# Minibinder design against an HTH arsR-type domain-containing protein

Target sequence: MARKIQPTERCDCDVIHEDTVNQVREKMPQEETLYDLAELFKVFGDSTRIKILWALDEAEMCVCDIAFLLNMTQSAISHQLRVLKQAELVKSRREGKIVFYSLEDEHVKQIFDQGLIHISEESK

Starting binder: PLPSPRTARDFFDDLELVIAMVERSGIKEAEENLEDMRGDYPYFAPLIDRVLELLRSGLSPDEIAERIRALEEEEERRYEEERRRQ

Predicted complex (target, then binder):
Amino acid sequence: MARKIQPTERCDCDVIHEDTVNQVREKMPQEETLYDLAELFKVFGDSTRIKILWALDEAEMCVCDIAFLLNMTQSAISHQLRVLKQAELVKSRREGKIVFYSLEDEHVKQIFDQGLIHISEESK
Amino acid sequence: PLPSPRTARDFFDDLELVIAMVERSGIKEAEENLEDMRGDYPYFAPLIDRVLELLRSGLSPDEIAERIRALEEEEERRYEEERRRQ
């Protein structure tokens, strides 16, 4: 038995709430800012990158240790770390011949913490 | 155009990862990483190409790593001199 297709509900408002729209328009960021923000969240929207960021939230780590933790090749981890560095979500430093990675700053950690709180609220 | 100090530091840190791969005899892995880096660091592409040539030279891993470190030091000096002229 085929499922009946229902028409999509549409807002048939004859009246725009102009005061609200104008108030919001005045507070809208520039298009470039919104584009940059969307691009930032796209970097977060990858399961491998989230795992890397989570690990780095707990400790500063070298590529070898991240690869071991996540059961991935060092090449795959290195690639993901370059993406994260370009987005300024992580930073690196050298100690002798070893390169260590950490979260760029507390803002990155705060994004994680708020995201985790949000997704956890419904499961409690 | 001359990259920022942050971008230059990021490049040299990534290059150190390549050197570590070479020292472990991971030549193919090092090549893959360098090819990925080329798009991310256009200012350093000529150096990346010279390192790729070394990886394909047939030299021993130790000789390759030694030569990459020499190239790294030369490029760091060149970058710092260019930065001061601005």
């Amino acid at each position: 038995m085929a499922r009946k297709i229902q028409p999509t509900e549409r807002c048939d408002c004859d009246v725009i709430h102009e005061d609200t729209v104008n108030q919001v328009r005045e507070k809208m960021p520039q298009e470039e800012t919104l584009y940059d923000l969307a691009e930032l969240f796209k970097v977060f929207g990858d399961s491998t990158r989230i795992k890397i960021l989570w690990a780095l939230d707990e400790a500063e780590m070298c590529v070898c240790d991240i690869a071991f933790l996540l059961n991935m090749t060092q090449s795959a981890i290195s690639h993901q770390l370059r993406v994260l560095k370009q987005a300024e979500l992580v930073k690196s430093r050298r100690e002798g011949k070893i390169v260590f990675y950490s979260l760029e700053d507390e803002h990155v950690k705060q994004i994680f913490d708020q995201g985790l709180i949000h997704i956890s609220e419904e499961s409690k | 155009p001359l990259p920022s100090p942050r971008t230059a530091r990021d490049f040299f840190d990534d290059l150190e990862l390549v050197i570590a791969m070479v020292e472990r005899s991971g030549i193919k892995e090092a090549e893959e990483n360098l090819e990925d880096m080329r798009g991310d660091y256009p200012y350093f592409a000529p150096l990346i190409d010279r390192v790729l040539e070394l990886l394909r030279s047939g030299l021993s891993p130790d000789e390759i790593a030694e030569r990459i470190r020499a190239l790294e030091e030369e490029e760091e000096r060149r970058y710092e001199e260019e930065r001061r002229r601005q």

All structures here were modeled, and every effect on binding is a prediction from them, not a measurement.

## Trial 1: Glu23Leu

The binder's Glu23, in helix 1, formed a salt bridge with the target's Lys97. The binder with leucine was predicted to be a stronger hit than the running best, then the starting design, and was kept. Leu23 made no lasting contact, but the binder's Met21, Ser25 and Glu29 took over from Arg24 at the target's Gln74, suggesting an indirect benefit.

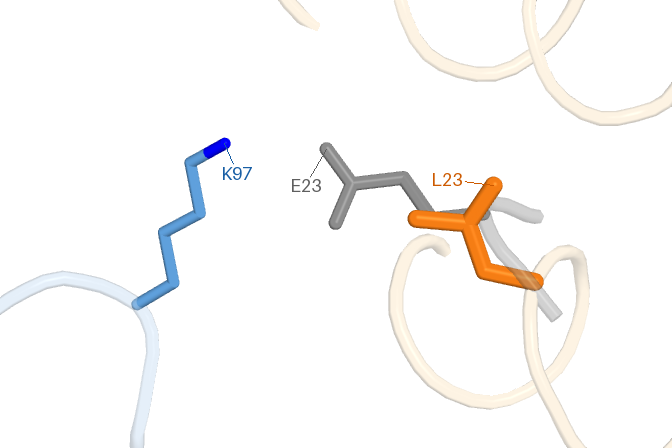
Glu23Leu with the target's Lys97, showing the old side chain in gray, the new in orange and target residues in blue. Only one of the repeated predictions is pictured each time, with dashes for its possible hydrogen bonds; the description keeps to bonds found in a majority of the models.

## Trial 2: Asn33Asp

The binder's Asn33, in helix 2, hydrogen-bonded to the target's Ser75, Ser78 and Arg82. The variant was predicted to associate less readily than the running best. Asp33 paired with Arg82 but left both serines, apparently a poor trade in this background.

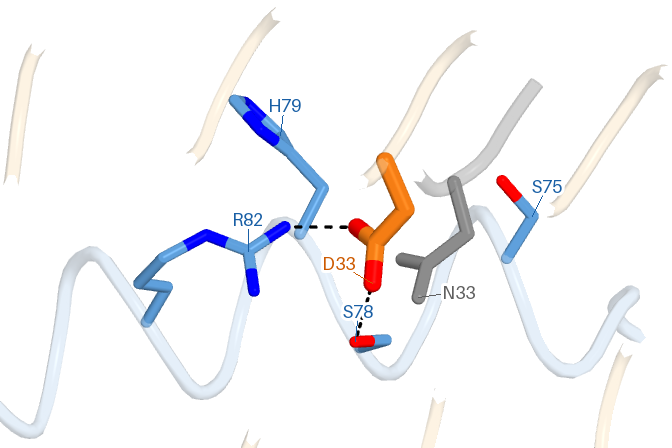
Asn33Asp with the target's Ser75, Ser78, His79 and Arg82.

## Trial 3: Glu29Gln

The binder's Glu29, in helix 2, hydrogen-bonded to the target's backbone at Gln74 and Ser75 and rested against Ser75. Set against the running best, the variant was a weaker predicted binder. Glutamine kept the bonds but lost the packing, and a neutral amide may suit this helix's exposed backbone less than a carboxylate.

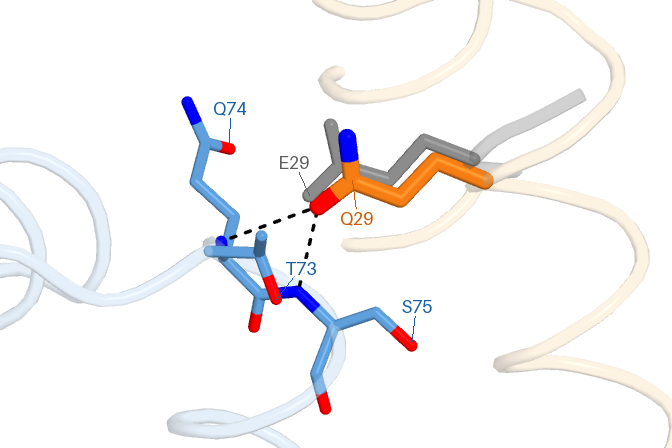
Glu29Gln with the target's Thr73, Gln74 and Ser75.

## Trial 4: Glu29Val

The same backbone-binding glutamate became valine, giving a weaker predicted hit than the running best. Val29 scarcely reached the target's Gln74 and Ser75. With glutamine, this suggested that both reach and charge mattered.

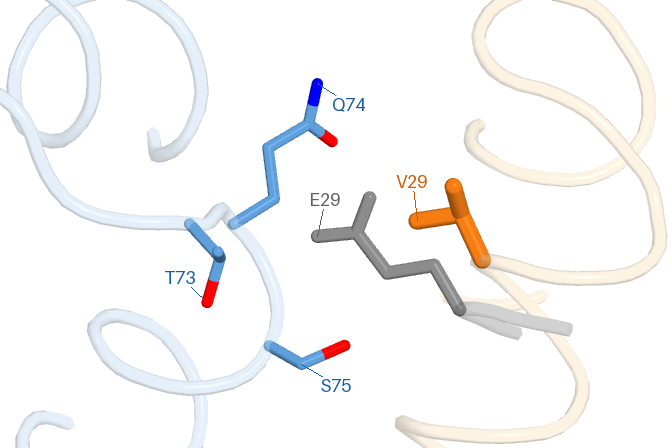
Glu29Val with the target's Thr73, Gln74 and Ser75.

## Trial 5: Asp40Ala

The binder's Asp40, in helix 2, formed a salt bridge with the target's Arg82 and a hydrogen bond with Gln86. The variant was predicted to associate more readily and became the running best. Ala40 merely lay against Arg82, so the contacts did not explain the gain; alanine's preference for helices may have helped.

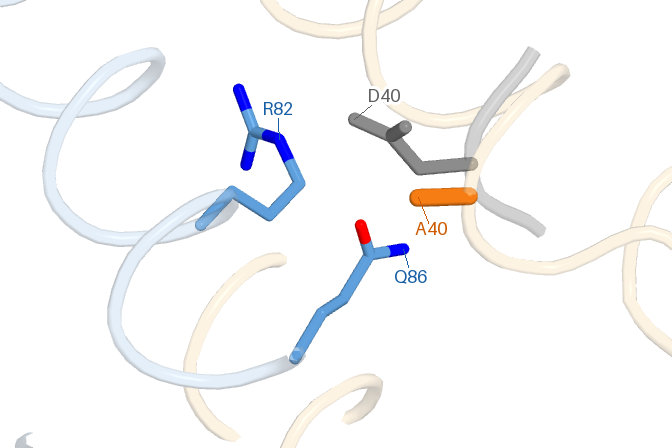
Asp40Ala with the target's Arg82 and Gln86.

## Trial 6: Tyr41Asp

The binder's Tyr41, in a loop, leaned on the target's Arg82. Relative to the running best, the variant was a weaker predicted binder. Asp41 found no steady partner: despite its complementary charge, it probably lacked the ring's reach and surface.

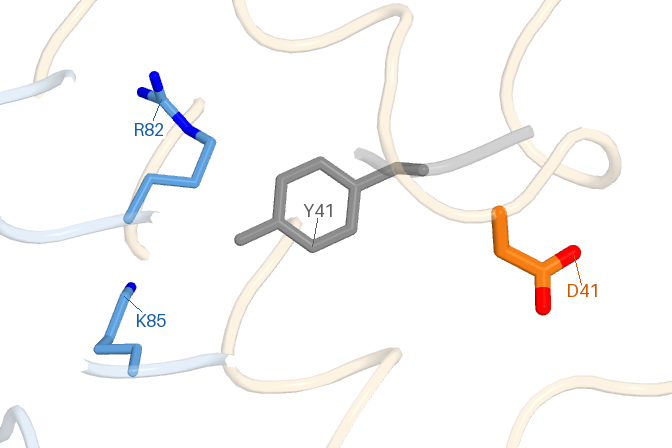
Tyr41Asp with the target's Arg82 and Lys85.

## Trial 7: Leu17Ile

The binder's Leu17, in helix 1, sat against the target's Val63 and Val99. The binder with isoleucine was a stronger predicted hit and became the running best. Ile17 also reached the target's Tyr101, suggesting that its branching fitted this hydrophobic patch better. The binder's Glu32 also gained a hydrogen bond to the target's Ser75.

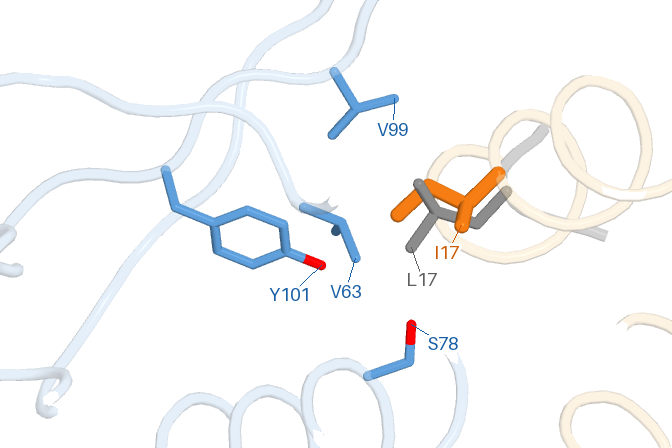
Leu17Ile with the target's Val63, Ser78, Val99 and Tyr101.

## Trial 8: Glu16Tyr

The binder's Glu16, in helix 1, formed a salt bridge with the target's Arg94. The variant was predicted to associate far less readily than the running best. Tyr16 packed against and hydrogen-bonded to Arg94, but the charge pairing was gone. Helix 2 also lost contacts, so the bulky ring may have shifted the binder.

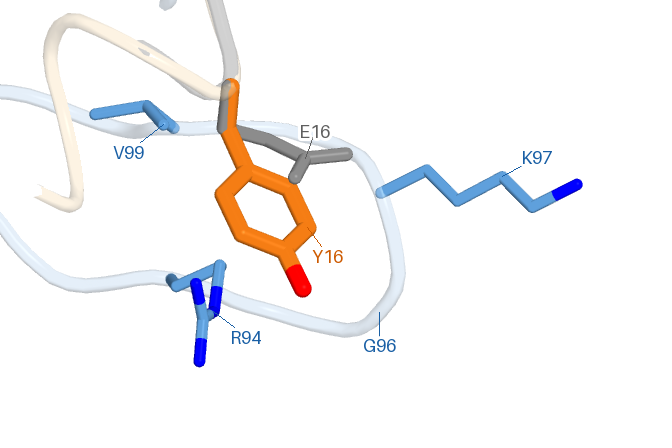
Glu16Tyr with the target's Arg94, Gly96, Lys97 and Val99.

## Trial 9: Arg6Thr

The binder's Arg6, in helix 1, hydrogen-bonded to the backbone of the target's Val90 and paired with Glu104. Beside the running best, the variant was a weaker predicted binder. Thr6 held neither partner, presumably being too short and uncharged.

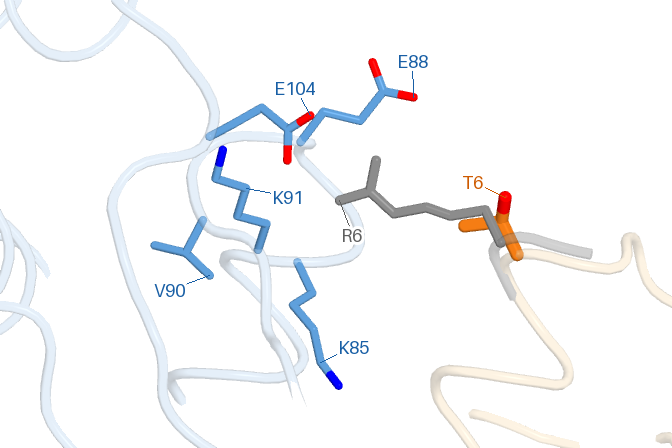
Arg6Thr with the target's Lys85, Glu88, Val90, Lys91 and Glu104.

## Trial 10: Glu16Thr/Asp36Asn

The binder's Glu16 paired with the target's Arg94, while Asp36, in helix 2, engaged the target's His79 and Arg82. The doubly replaced binder was a weaker predicted hit than the running best. Thr16 hydrogen-bonded to Arg94 and touched the target's Val99, whereas Asn36 only grazed the surface. Each replacement removed a salt bridge, a plausible cost, but their effects could not be separated.

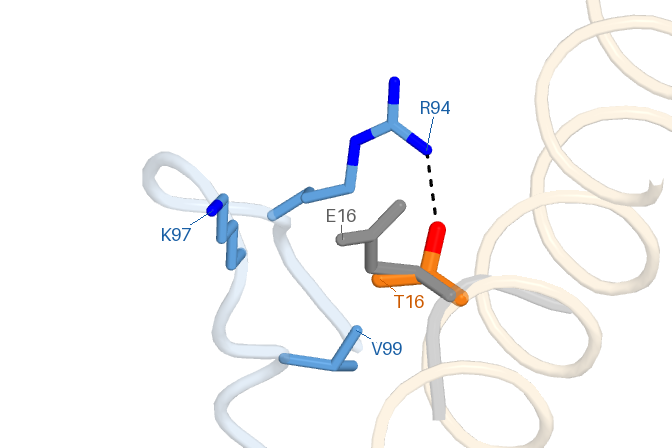
Glu16Thr with the target's Arg94, Lys97 and Val99.

## Trial 11: Tyr41Arg

The binder's Tyr41, lying against the target's Arg82, now became arginine. The variant was predicted to associate far less readily than the running best. Arg41 only brushed the target's Gln86. As with aspartate, the ring's packing was lost, and positive charge near Arg82 probably added repulsion.

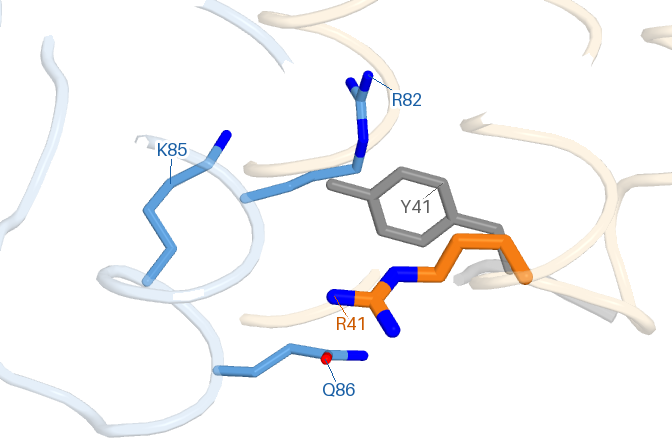
Tyr41Arg with the target's Arg82, Lys85 and Gln86.

## Trial 12: Asp10Met

The binder's Asp10, in helix 1, rested on the target's Lys85. Set against the running best, the variant was a much weaker predicted binder. Met10 touched both Lys85 and the target's Gln86, so lost packing at this position was not the explanation. This basic surface may prefer a small acid.

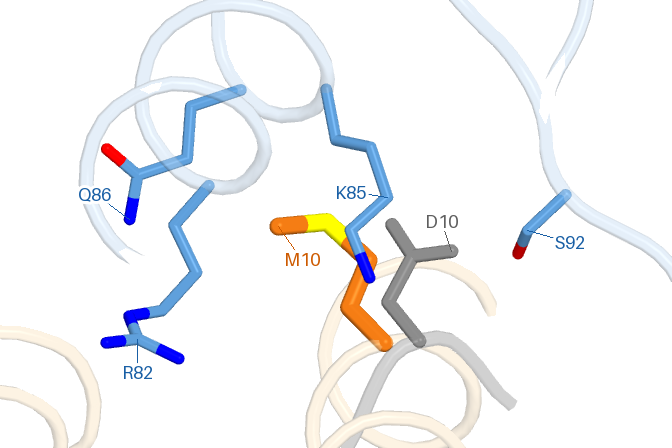
Asp10Met with the target's Arg82, Lys85, Gln86 and Ser92.

## Trial 13: Asn33Ala

The binder's Asn33 at this stage hydrogen-bonded to the target's Arg82. The binder with alanine was a weaker predicted hit than the running best. Ala33 hardly met Arg82, and the binder's Asp14 and Asp36 stopped packing against it. The missing hydrogen bond was a likely cost.

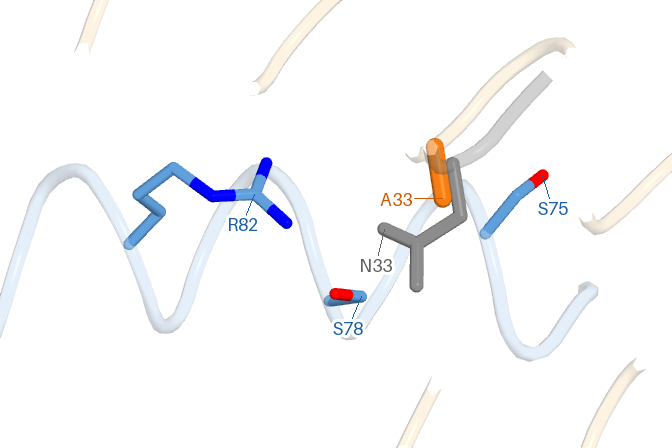
Asn33Ala with the target's Ser75, Ser78 and Arg82.

## Trial 14: Met37Tyr

The binder's Met37, in helix 2, lay against the target's Arg82. The variant was predicted to associate far less readily than the running best. Its pose was too uncertain to assign contacts, though a rigid ring may not fit where flexible methionine did.

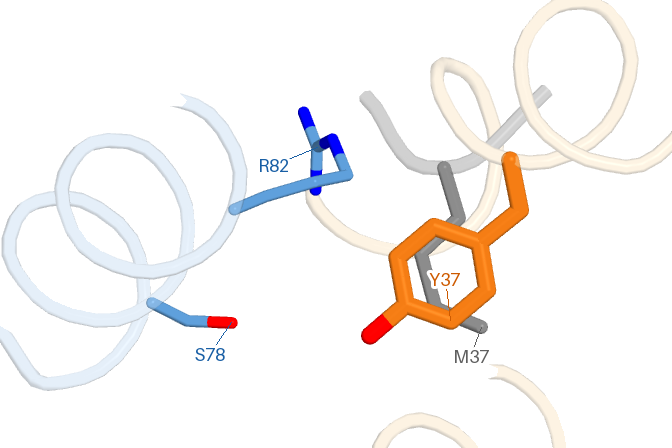
Met37Tyr with the target's Ser78 and Arg82.

## Trial 15: Glu32Asp

The binder's Glu32, in helix 2, hydrogen-bonded to the target's Ser75. The variant was predicted to bind about as well as the running best and was not kept. The shorter Asp32 scarcely reached Ser75, but the binder's Glu29 gained a hydrogen bond there, perhaps compensating.

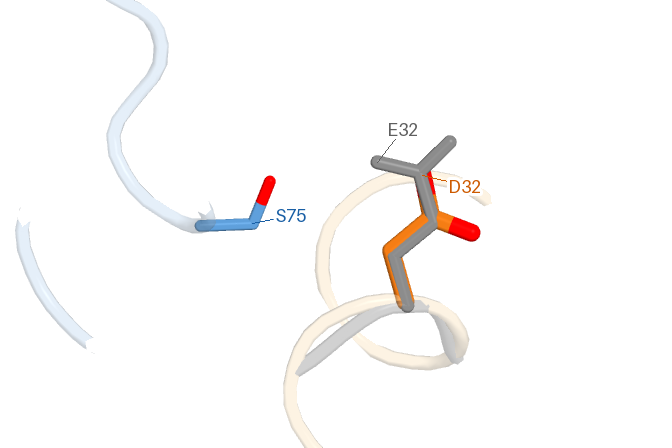
Glu32Asp with the target's Ser75.

## Trial 16: Glu16Asp/Ile17Leu

The binder's Glu16 paired with the target's Arg94, and Ile17 covered the target's Val63, Val99 and Tyr101. The binder with both replacements was a far weaker predicted hit than the running best. Asp16 kept the salt bridge, while Leu17 touched only Val63. Undoing trial 7 probably contributed, but the shorter acid's share remained unknown.

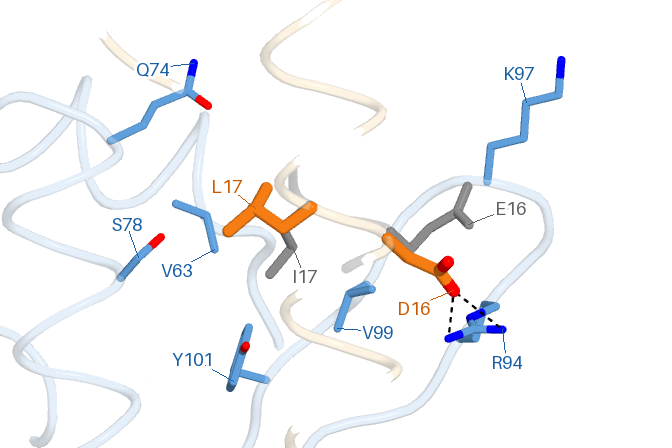
Glu16Asp/Ile17Leu with the target's Val63, Gln74, Ser78, Arg94, Lys97, Val99 and Tyr101.

## Trial 17: Arg9Asn/Asn33Asp

The binder's Arg9, in helix 1, had no regular target contact, and Asn33 hydrogen-bonded to the target's Arg82. The variant was predicted to associate more readily than the running best and was kept. Asn9 also stayed clear, while Asp33 paired with Arg82 and, unlike in trial 2, hydrogen-bonded to the target's Ser78. The changed background may have favored aspartate, or removing a positive charge may have suited this basic surface; neither replacement could be credited alone.

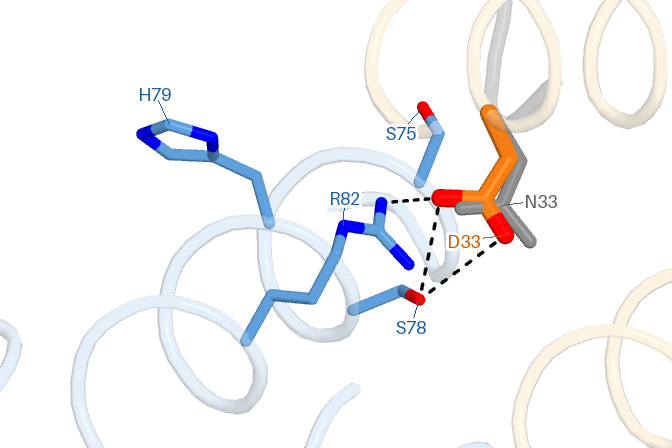
Asn33Asp with the target's Ser75, Ser78, His79 and Arg82.

## The final design

The best design carried Arg9Asn/Leu17Ile/Glu23Leu/Asn33Asp/Asp40Ala. It was predicted to bind far better than the start, with a confidently modeled interface.

Final binder: PLPSPRTANDFFDDLEIVIAMVLRSGIKEAEEDLEDMRGAYPYFAPLIDRVLELLRSGLSPDEIAERIRALEEEEERRYEEERRRQ

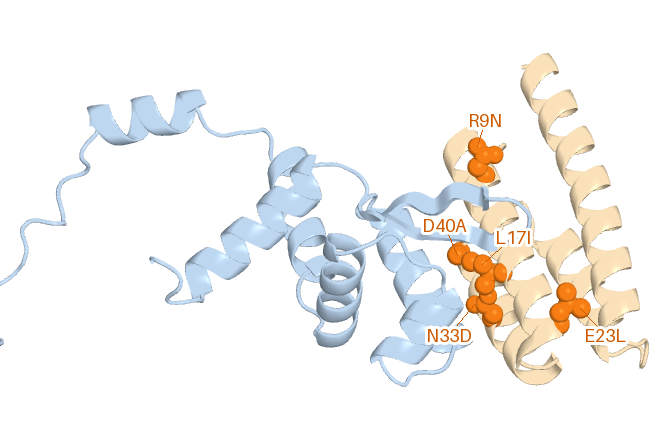
The whole final complex, with the target in pale blue, the binder in pale orange and side chains that differ from the start as orange spheres.

## What this target wants

On binder helix 1, the predictions favor isoleucine at 17 against the target's Val63, Val99 and Tyr101, flanked by acids: Asp10 by the target's Lys85, and Glu16 by its Arg94. The binder's Asp13 and Asp14 formed salt bridges with the same basic surface but were never varied. Position 6 appears to need a long positive side chain reaching the target's Val90 backbone and Glu104.

On helix 2, they favor glutamate at 29 for the target's Gln74 and Ser75 backbone. Around the target's Arg82, they favor a hydrogen-bond acceptor at binder position 33, probably an acid at 36, and packing from Met37, Ala40 and the loop's Tyr41. The choice between aspartate and asparagine at 33 depended on context.

The predictions argue against tyrosine at binder positions 16 and 37, methionine at 10, and aspartate or especially arginine at 41. Nor do they reward every salt bridge: giving up those at 23 and 40 improved predicted binding.